# Reshaping a nanobody against an alpha/beta fold hydrolase

The target is an alpha/beta fold hydrolase from Actinomycetes.

Target sequence: MPKIGRFKNEASKQAYESIYRELEGTWPVPSTQLDVPTSFGTTHVRRSGTGTETPIVLLHAVGANCLQWHIVIEDLCRDRVVYALDTIGTAGRSVQTAPLTGESDFATWVGEVLNELGVDRVHLVGYSHGAWHAVLVSCA

Starting nanobody, numbered sequentially along its chain: QVQLVESGGGLVQAGGSLRLSCAASGSKIIDYIMGWYRQAPGKQRELVAAIGRGGFINYADSVKGRFTLSRDNAKNTVYLQMNSLKPEDTAVYYCNVKGDVDYWGQGTQVTVSS

Here is the predicted structure of the unmutated complex.
């Protein structure tokens, strides 16, 4: 059976949330949080910046959450909006409600988030095949 | 500017039902992520249910199966049907629209007596 990521119990969930709030306090710029509905569940997105250059969408490394970007976000969002995602199915504030298996489902999930964000073009930054990638994506 | 008018809150016995409405003006709601959040005294505001531009609907685990979110694009209104209400559902419920900036309603009180 495909798996849906979930916390072991309520105590573990509360402990993780406490750590998440501490990390949230290190975010060096104003930000807003979005709960983005998808067919795989709710994706938590942290939006920073107000500039008009092509937005950036950040996919965190395995085992992390969207707050890993705290050390670079100020530089990235000087001239553009930056969206940092909690990858669905991992620890964080995203809530998985359907299995996500393989690259096809992952691509579908990313596409659904981009559509919900309403952006025409983005720089999508993520980790894949042992390397970090930055890809310009047109959403039309 | 998006303006949101919430209605439908009130006092209800446990096990009862309420239907919340959030009428939007200033923009068409189909272009936005919309949802309901709630905040009980001394607690953080939490997501209850949200509907995306693509029509996907997601619910908090605590309300799944009891609450139903729907959208009427012709009336520019979202609804939250709340069934099988429990005392822990007592909170101020806020309608929210995610646009270039977040828009929030003033909130409507829901009180569930045991």

Every structure here is predicted, and every verdict on binding is computed from those structures rather than measured.

## Gly52Ala + Asp100Asn

The binder's Gly52, in CDR2, grazes target Pro37 and Glu116, while Asp100 in CDR3 grazes target Arg47. The binder bearing these substitutions is predicted to stick far worse than the starting design, which remains the template, our best design so far.

No reliable binding pose emerges. Position 52 may lack room for a side chain, though either change could be responsible.

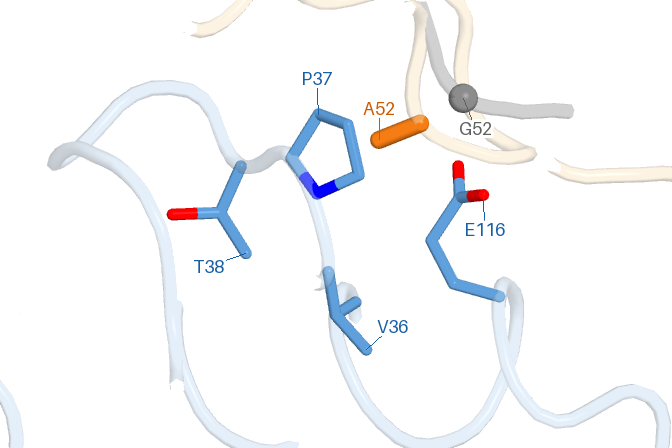
Gly52Ala overlaid on the starting pose, with the old residue gray, the new one orange, and target Val36, Pro37, Thr38 and Glu116 blue. In every panel, a dashed line is a polar contact in that particular model; the text follows the consensus of the predictions, so the two can differ.

## Ile51Val + Arg53Lys + Asn58Arg

In CDR2, Ile51 brushes target Pro37, Arg53's backbone hydrogen-bonds to target Glu116, and Asn58 hydrogen-bonds to target Thr38 and Thr42. If I had to sum up this prediction in a word, it'd be worse, and by a wide margin.

The candidate cannot be placed with confidence. A long arginine plausibly cannot reproduce asparagine's close-range bonds.

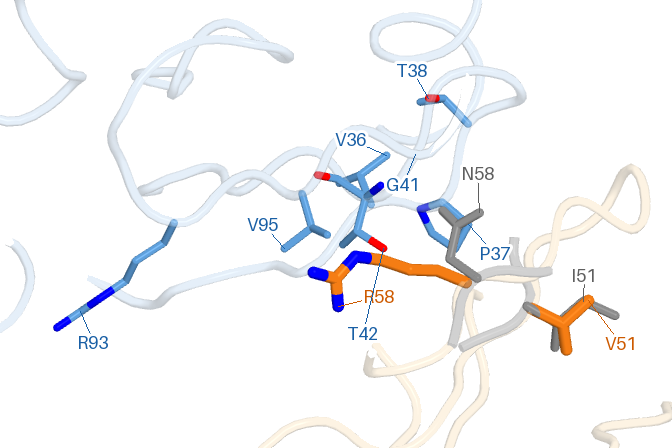
Asn58Arg and Ile51Val overlaid on the template's pose, near target Pro37, Thr38 and Thr42.

## Gly99Trp

Gly99 in CDR3 hydrogen-bonds through its backbone to target Arg47. With tryptophan, the modelled complex seems about as tightly bound, and the template keeps glycine.

The backbone bond survives, and framework Leu47 picks up target Thr42. The large ring finds no partner, which probably explains its indifference.

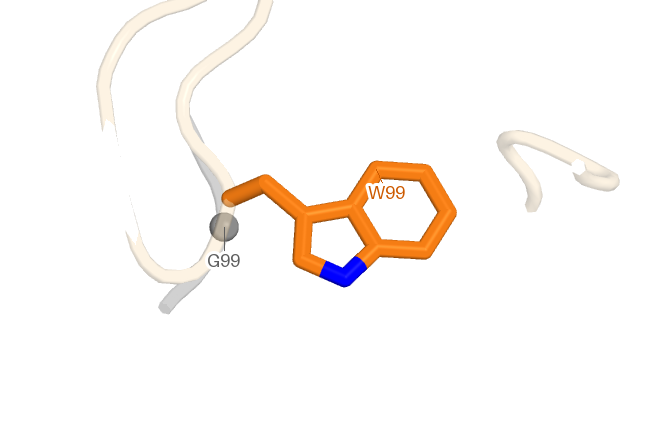
Gly99Trp, with no target residue near enough to draw.

## Phe56Lys + Asp102Ser

Phe56 in CDR2 lies against target Pro37, Thr38, Ser39 and Glu112, and Asp102 in CDR3 forms a salt bridge with target Arg47. Predicted binding strength for this variant is far lower than for the template.

Its pose is uncertain. Charged lysine may be a poor cover for the target's proline, but its effect is not isolated.

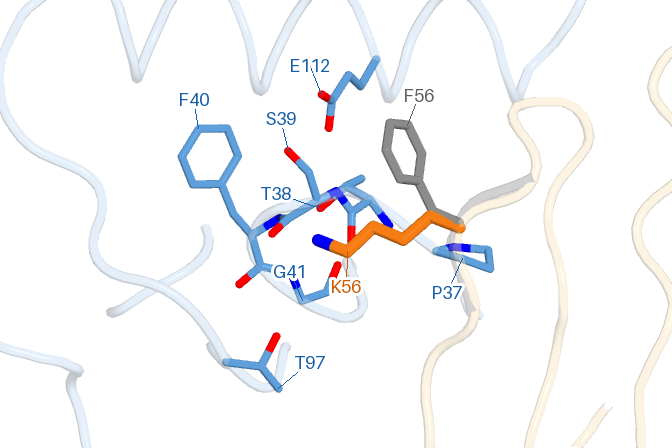
Phe56Lys overlaid on the template's pose, near target Pro37, Thr38, Ser39 and Glu112.

## Ala50Pro + Arg53Tyr + Phe56Met

Within CDR2, Ala50 skims target Asp35 and Pro37, Arg53 rests on target Glu116, and Phe56 covers target Pro37 through Ser39. This variant behaves as a severely compromised binder in the prediction.

There is no dependable pose to inspect. Proline might distort the strand entering CDR2, and the other changes may add to the cost.

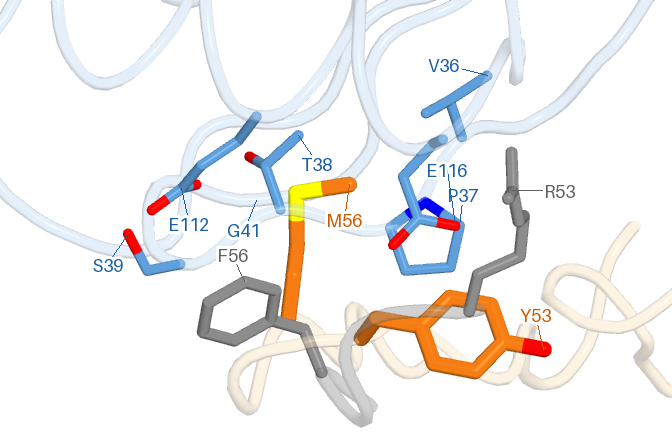
Arg53Tyr and Phe56Met overlaid on the template's pose, near target Pro37, Glu112 and Glu116.

## Lys98Thr

Lys98 in CDR3 hydrogen-bonds to the backbone of target Gln33 and leans on target Leu34. The binder bearing Lys98Thr is predicted to stick better, and becomes the template.

Threonine keeps the Leu34 contact and gives up the hydrogen bond. A short, branched side chain may settle against this target strand more cheaply than a flexible, charged one.

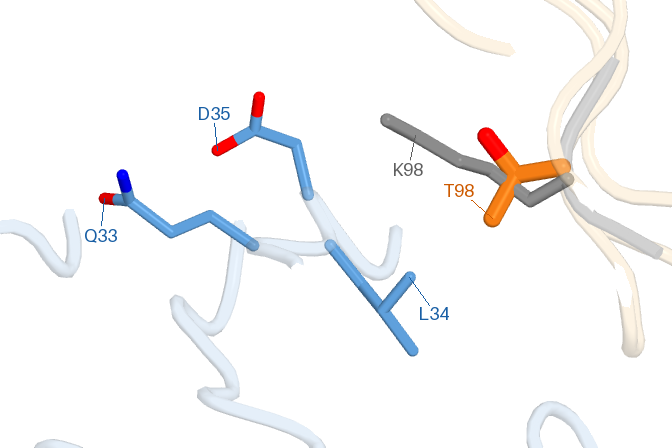
Lys98Thr beside target Gln33, Leu34 and Asp35.

## Gly54Ser + Phe56Val

Gly54 in CDR2 bonds through its backbone to Glu116 on a target helix, while Phe56 spans target Pro37 through Ser39 and Glu112. In a word, the prediction is better, and both substitutions join the template.

Ser54 adds a side-chain hydrogen bond to Glu116, and Val56 still covers Pro37 and Thr38. Binder Ala50 now meets Pro37, though binder Asn58 loses its packing against target Thr42. The extra bond, a more compact fit, or both may explain the gain.

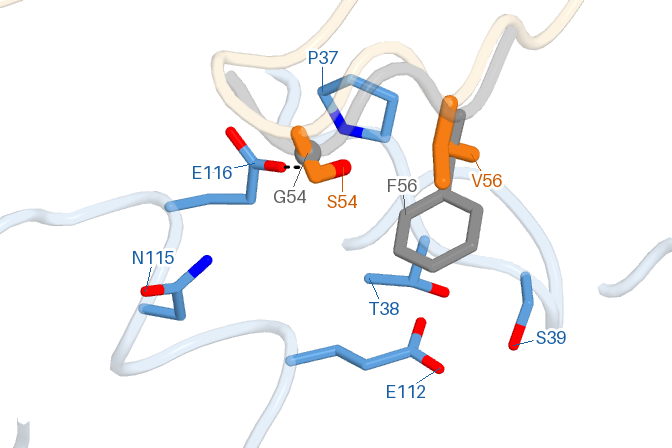
Gly54Ser and Phe56Val with target Pro37, Thr38 and Glu116.

## Ser54Gly + Asn58Arg

Binder Ser54 holds target Glu116, and binder Asn58 bonds to target Thr38 and Thr42. With these substitutions, the modelled complex seems far more loosely bound.

No convincing pose remains. Since earlier templates dock with Gly54, Arg58 is the likelier cause.

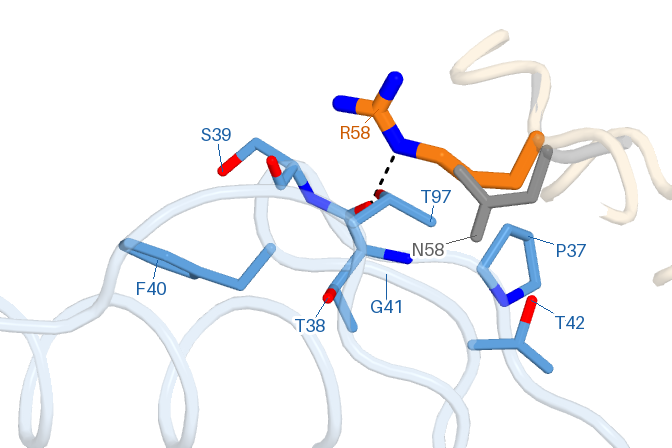
Asn58Arg with target Pro37, Thr38, Gly41 and Thr42.

## Val56Ile + Asn58Ser + Val101Tyr

Binder Val56 and Asn58 share the target stretch from Pro37 to Thr42, while Val101 in CDR3 brushes target Arg47. Computed binding strength for this candidate is lower than for the template.

Ile56 keeps valine's contacts, but Ser58, perhaps too short, bonds to Thr38 and misses Thr42. Tyr101 finds no lasting partner, and binder Asp102 loses its salt bridge, so either loop could be responsible.

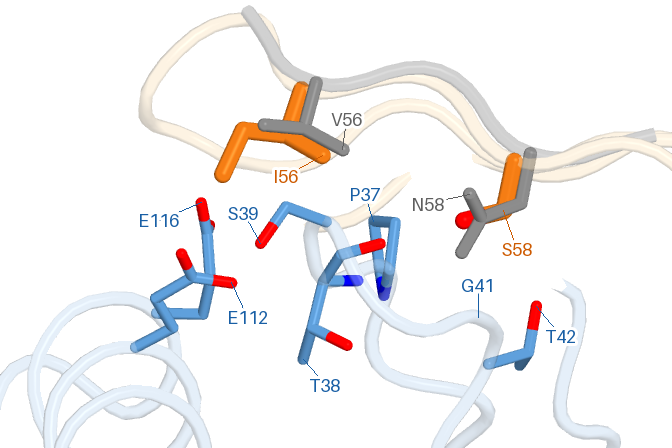
Asn58Ser and Val56Ile with target Pro37, Thr38 and Thr42.

## Ile33Met + Gly52Lys + Asn58Phe

Ile33 in CDR1 nestles against target Val36, Pro37 and Glu116. Binder Gly52 grazes the same patch, and Asn58 bonds to target Thr38 and Thr42. The variant is modelled as a badly compromised binder.

Met33 keeps its partners and Lys52 gains a salt bridge to target Glu112, but the pose shifts. Phe58 cannot make asparagine's hydrogen bonds, and binder Ser54 loses its backbone bond to Glu116. Those losses probably outweigh the new contacts.

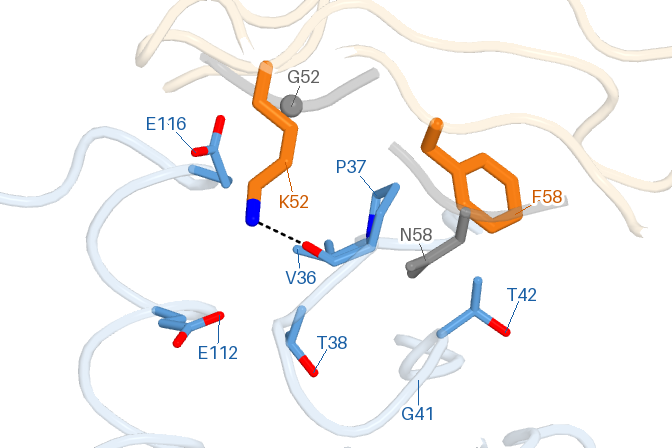
Asn58Phe and Gly52Lys with target Pro37, Thr42, Glu112 and Glu116.

## Val56Ala + Thr98Arg + Asp102Met

Val56 covers target Pro37 and Thr38, Thr98 touches target Leu34, and Asp102 pairs with target Arg47. The binder bearing these substitutions is expected to stick far worse than the template.

Arg98 still reaches Leu34, but Ala56 loses Pro37. Arg47 loses both its salt bridge and its bond to binder Gly99, suggesting that CDR2 and CDR3 loosen together.

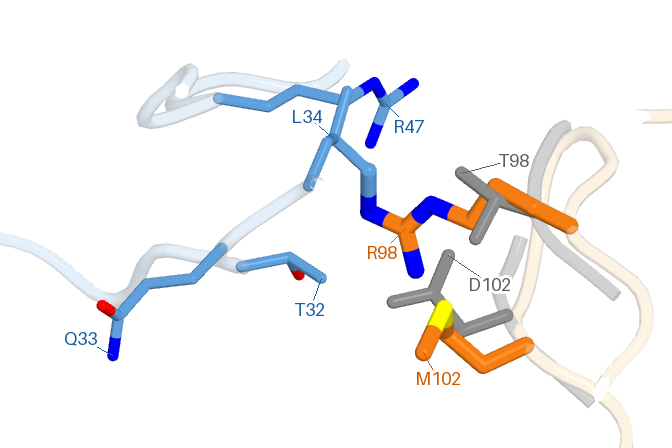
Thr98Arg and Asp102Met with target Thr32, Gln33, Leu34 and Arg47.

## Gly52Asp + Val56Phe

Gly52 sits beside target Pro37 and Glu116, and Val56 rests on target Pro37 and Thr38. Summed up briefly, the prediction is much worse.

The pose is unresolved. Earlier templates accommodate Phe56, so suspicion falls on Asp52, which would bring bulk and negative charge close to Glu116.

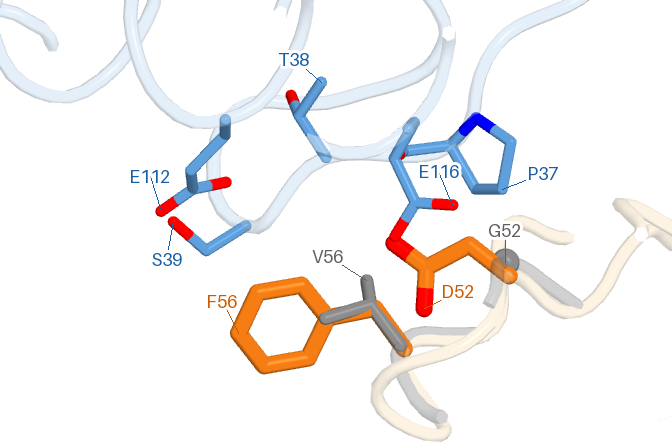
Val56Phe and Gly52Asp overlaid on the template's pose, near target Pro37, Glu112 and Glu116.

## Gly52Ser

Here Gly52, in glancing contact with target Pro37 and Glu116, changes alone. With serine, the predicted complex seems more loosely bound.

Yet Ser52 presses against both residues and hydrogen-bonds to Glu116, which also gains a salt bridge from binder Arg53. The contacts don't explain the loss. Glycine's small size or backbone freedom may matter more.

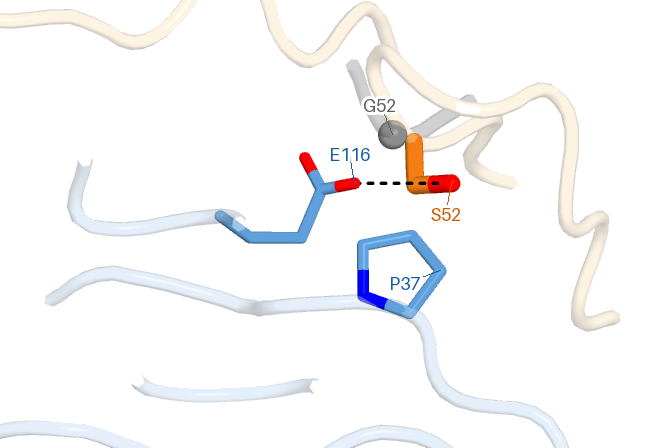
Gly52Ser with target Pro37 and Glu116.

## Ala50Leu + Ile51Val + Arg53Ser

Ala50 rests on target Pro37, Ile51 skims it, and Arg53 bonds to target Asn115 and Glu116. Predicted binding strength falls below the template's.

Leu50 spreads across target Asp35 through Pro37, Val51 changes little, and Ser53 holds Glu116 but drops Asn115. CDR3 gains backbone bonds to the target strand while releasing target Leu34 and Arg47, possibly a poor trade.

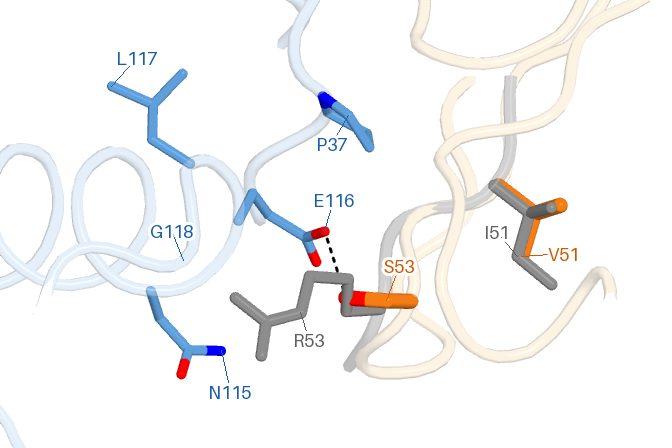
Arg53Ser and Ile51Val with target Pro37, Asn115 and Glu116.

## Met34Val + Gly99Glu + Asp102Ser

Met34 in CDR1 makes no consistent target contact, while binder Gly99 and Asp102 both engage target Arg47. This variant behaves as an improved binder in the prediction, and becomes the template.

CDR3 exchanges Arg47 for target Thr32: Glu99 bonds to it through the backbone, Thr98 packs against it, and Ser102 grazes it. The salt bridge thus appears dispensable here. Val34 stays out of the interface but could help indirectly, so no single substitution earns the credit.

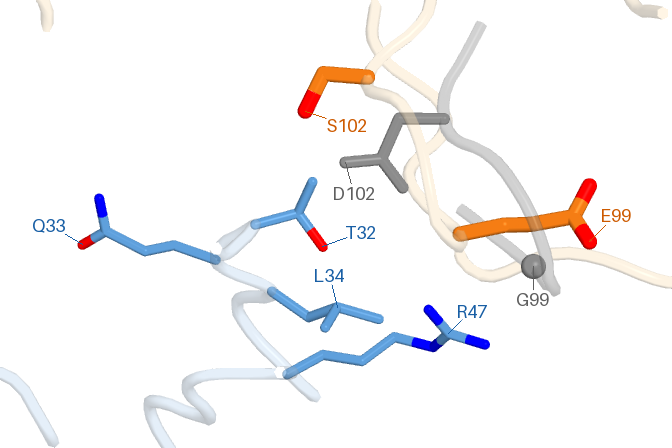
Asp102Ser and Gly99Glu with target Thr32, Gln33, Leu34 and Arg47.

## Ala50Val + Asp100Val + Ser102Leu

Ala50 meets target Pro37, Asp100 brushes target Thr32 and Arg47, and Ser102 brushes target Thr32. My short summary of this prediction would be far worse.

Val50 keeps Pro37, but Val100 and Leu102 make no stable contact, and binder Thr98 and Glu99 both release Thr32. Greasy residues may unsettle CDR3, although added bulk at position 50 could also hurt.

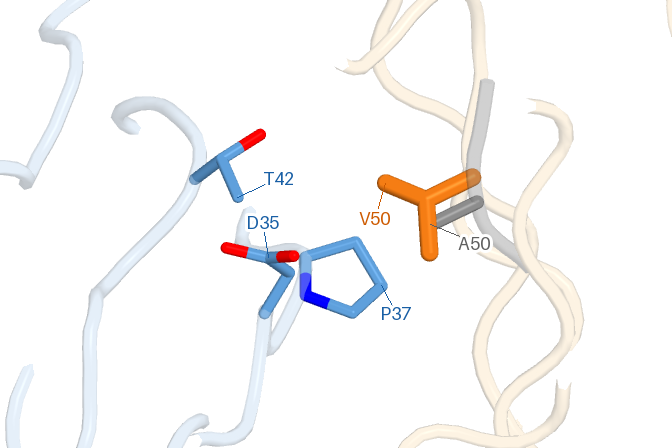
Ala50Val with target Asp35, Pro37 and Thr42.

## Ile33Phe + Asp100Ser

Ile33 fits against target Val36, Pro37 and Glu116, while Asp100 skims target Thr32 and Arg47. With this pair, the modelled complex seems much more loosely bound.

Phe33 reaches target Leu34 and Leu117 but leaves Pro37, as does binder Ala50. Ser100 takes over the backbone bond to Thr32 from binder Glu99. The larger ring may pry the binder off the proline.

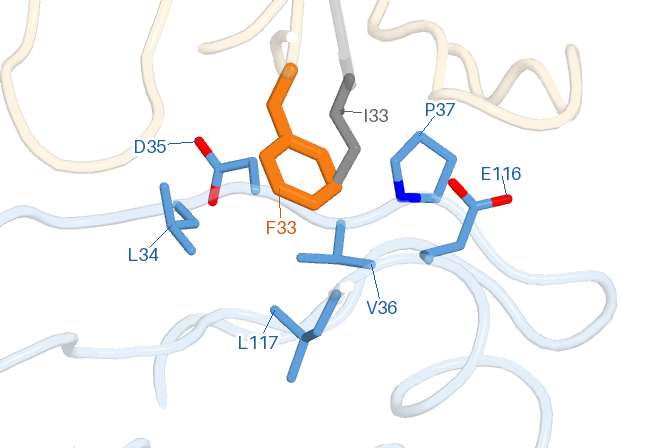
Ile33Phe with target Leu34, Val36, Pro37, Glu116 and Leu117.

## What this target wants from a binder

The best design carries Met34Val + Gly54Ser + Phe56Val + Lys98Thr + Gly99Glu + Asp102Ser. It is predicted to bind far better than the starting nanobody, with a confidently modelled interface.

Final sequence: QVQLVESGGGLVQAGGSLRLSCAASGSKIIDYIVGWYRQAPGKQRELVAAIGRSGVINYADSVKGRFTLSRDNAKNTVYLQMNSLKPEDTAVYYCNVTEDVSYWGQGTQVTVSS

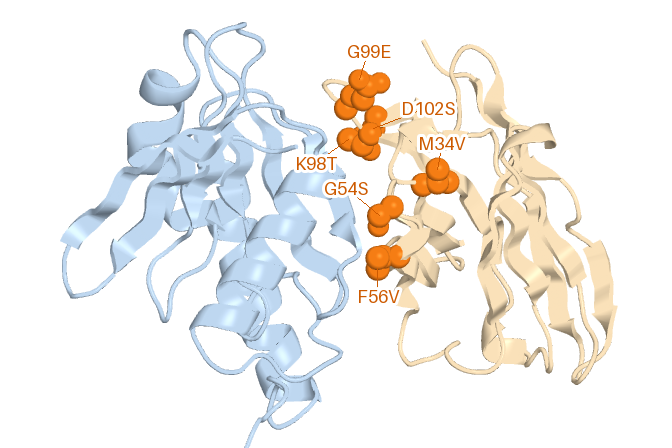
The final complex, with the target pale blue, the binder pale orange, and side chains that differ from the start as orange spheres.

The predictions favor compact nonpolar side chains around target Pro37, supplied by binder Ile33, Ala50 and Val56. Polar contacts flank that patch: binder Asn58 bonds to target Thr38 and Thr42, while binder Arg53 and Ser54 hold the target helix around Glu116. In the framework, Tyr37 and Leu47 meet target Asp35, and Asp61 pairs with target Arg6.

In CDR3, they favor a short threonine at 98 against target Thr32 and Leu34. Position 99 bonds through its backbone and accepts very different side chains.

The predictions also argue for keeping Gly52, where even serine costs something despite adding contacts. Replacing Asn58, enlarging residues 33 or 50, putting lysine at 56, and making 100 and 102 hydrophobic all look worth avoiding, though those warnings come only from combined substitutions.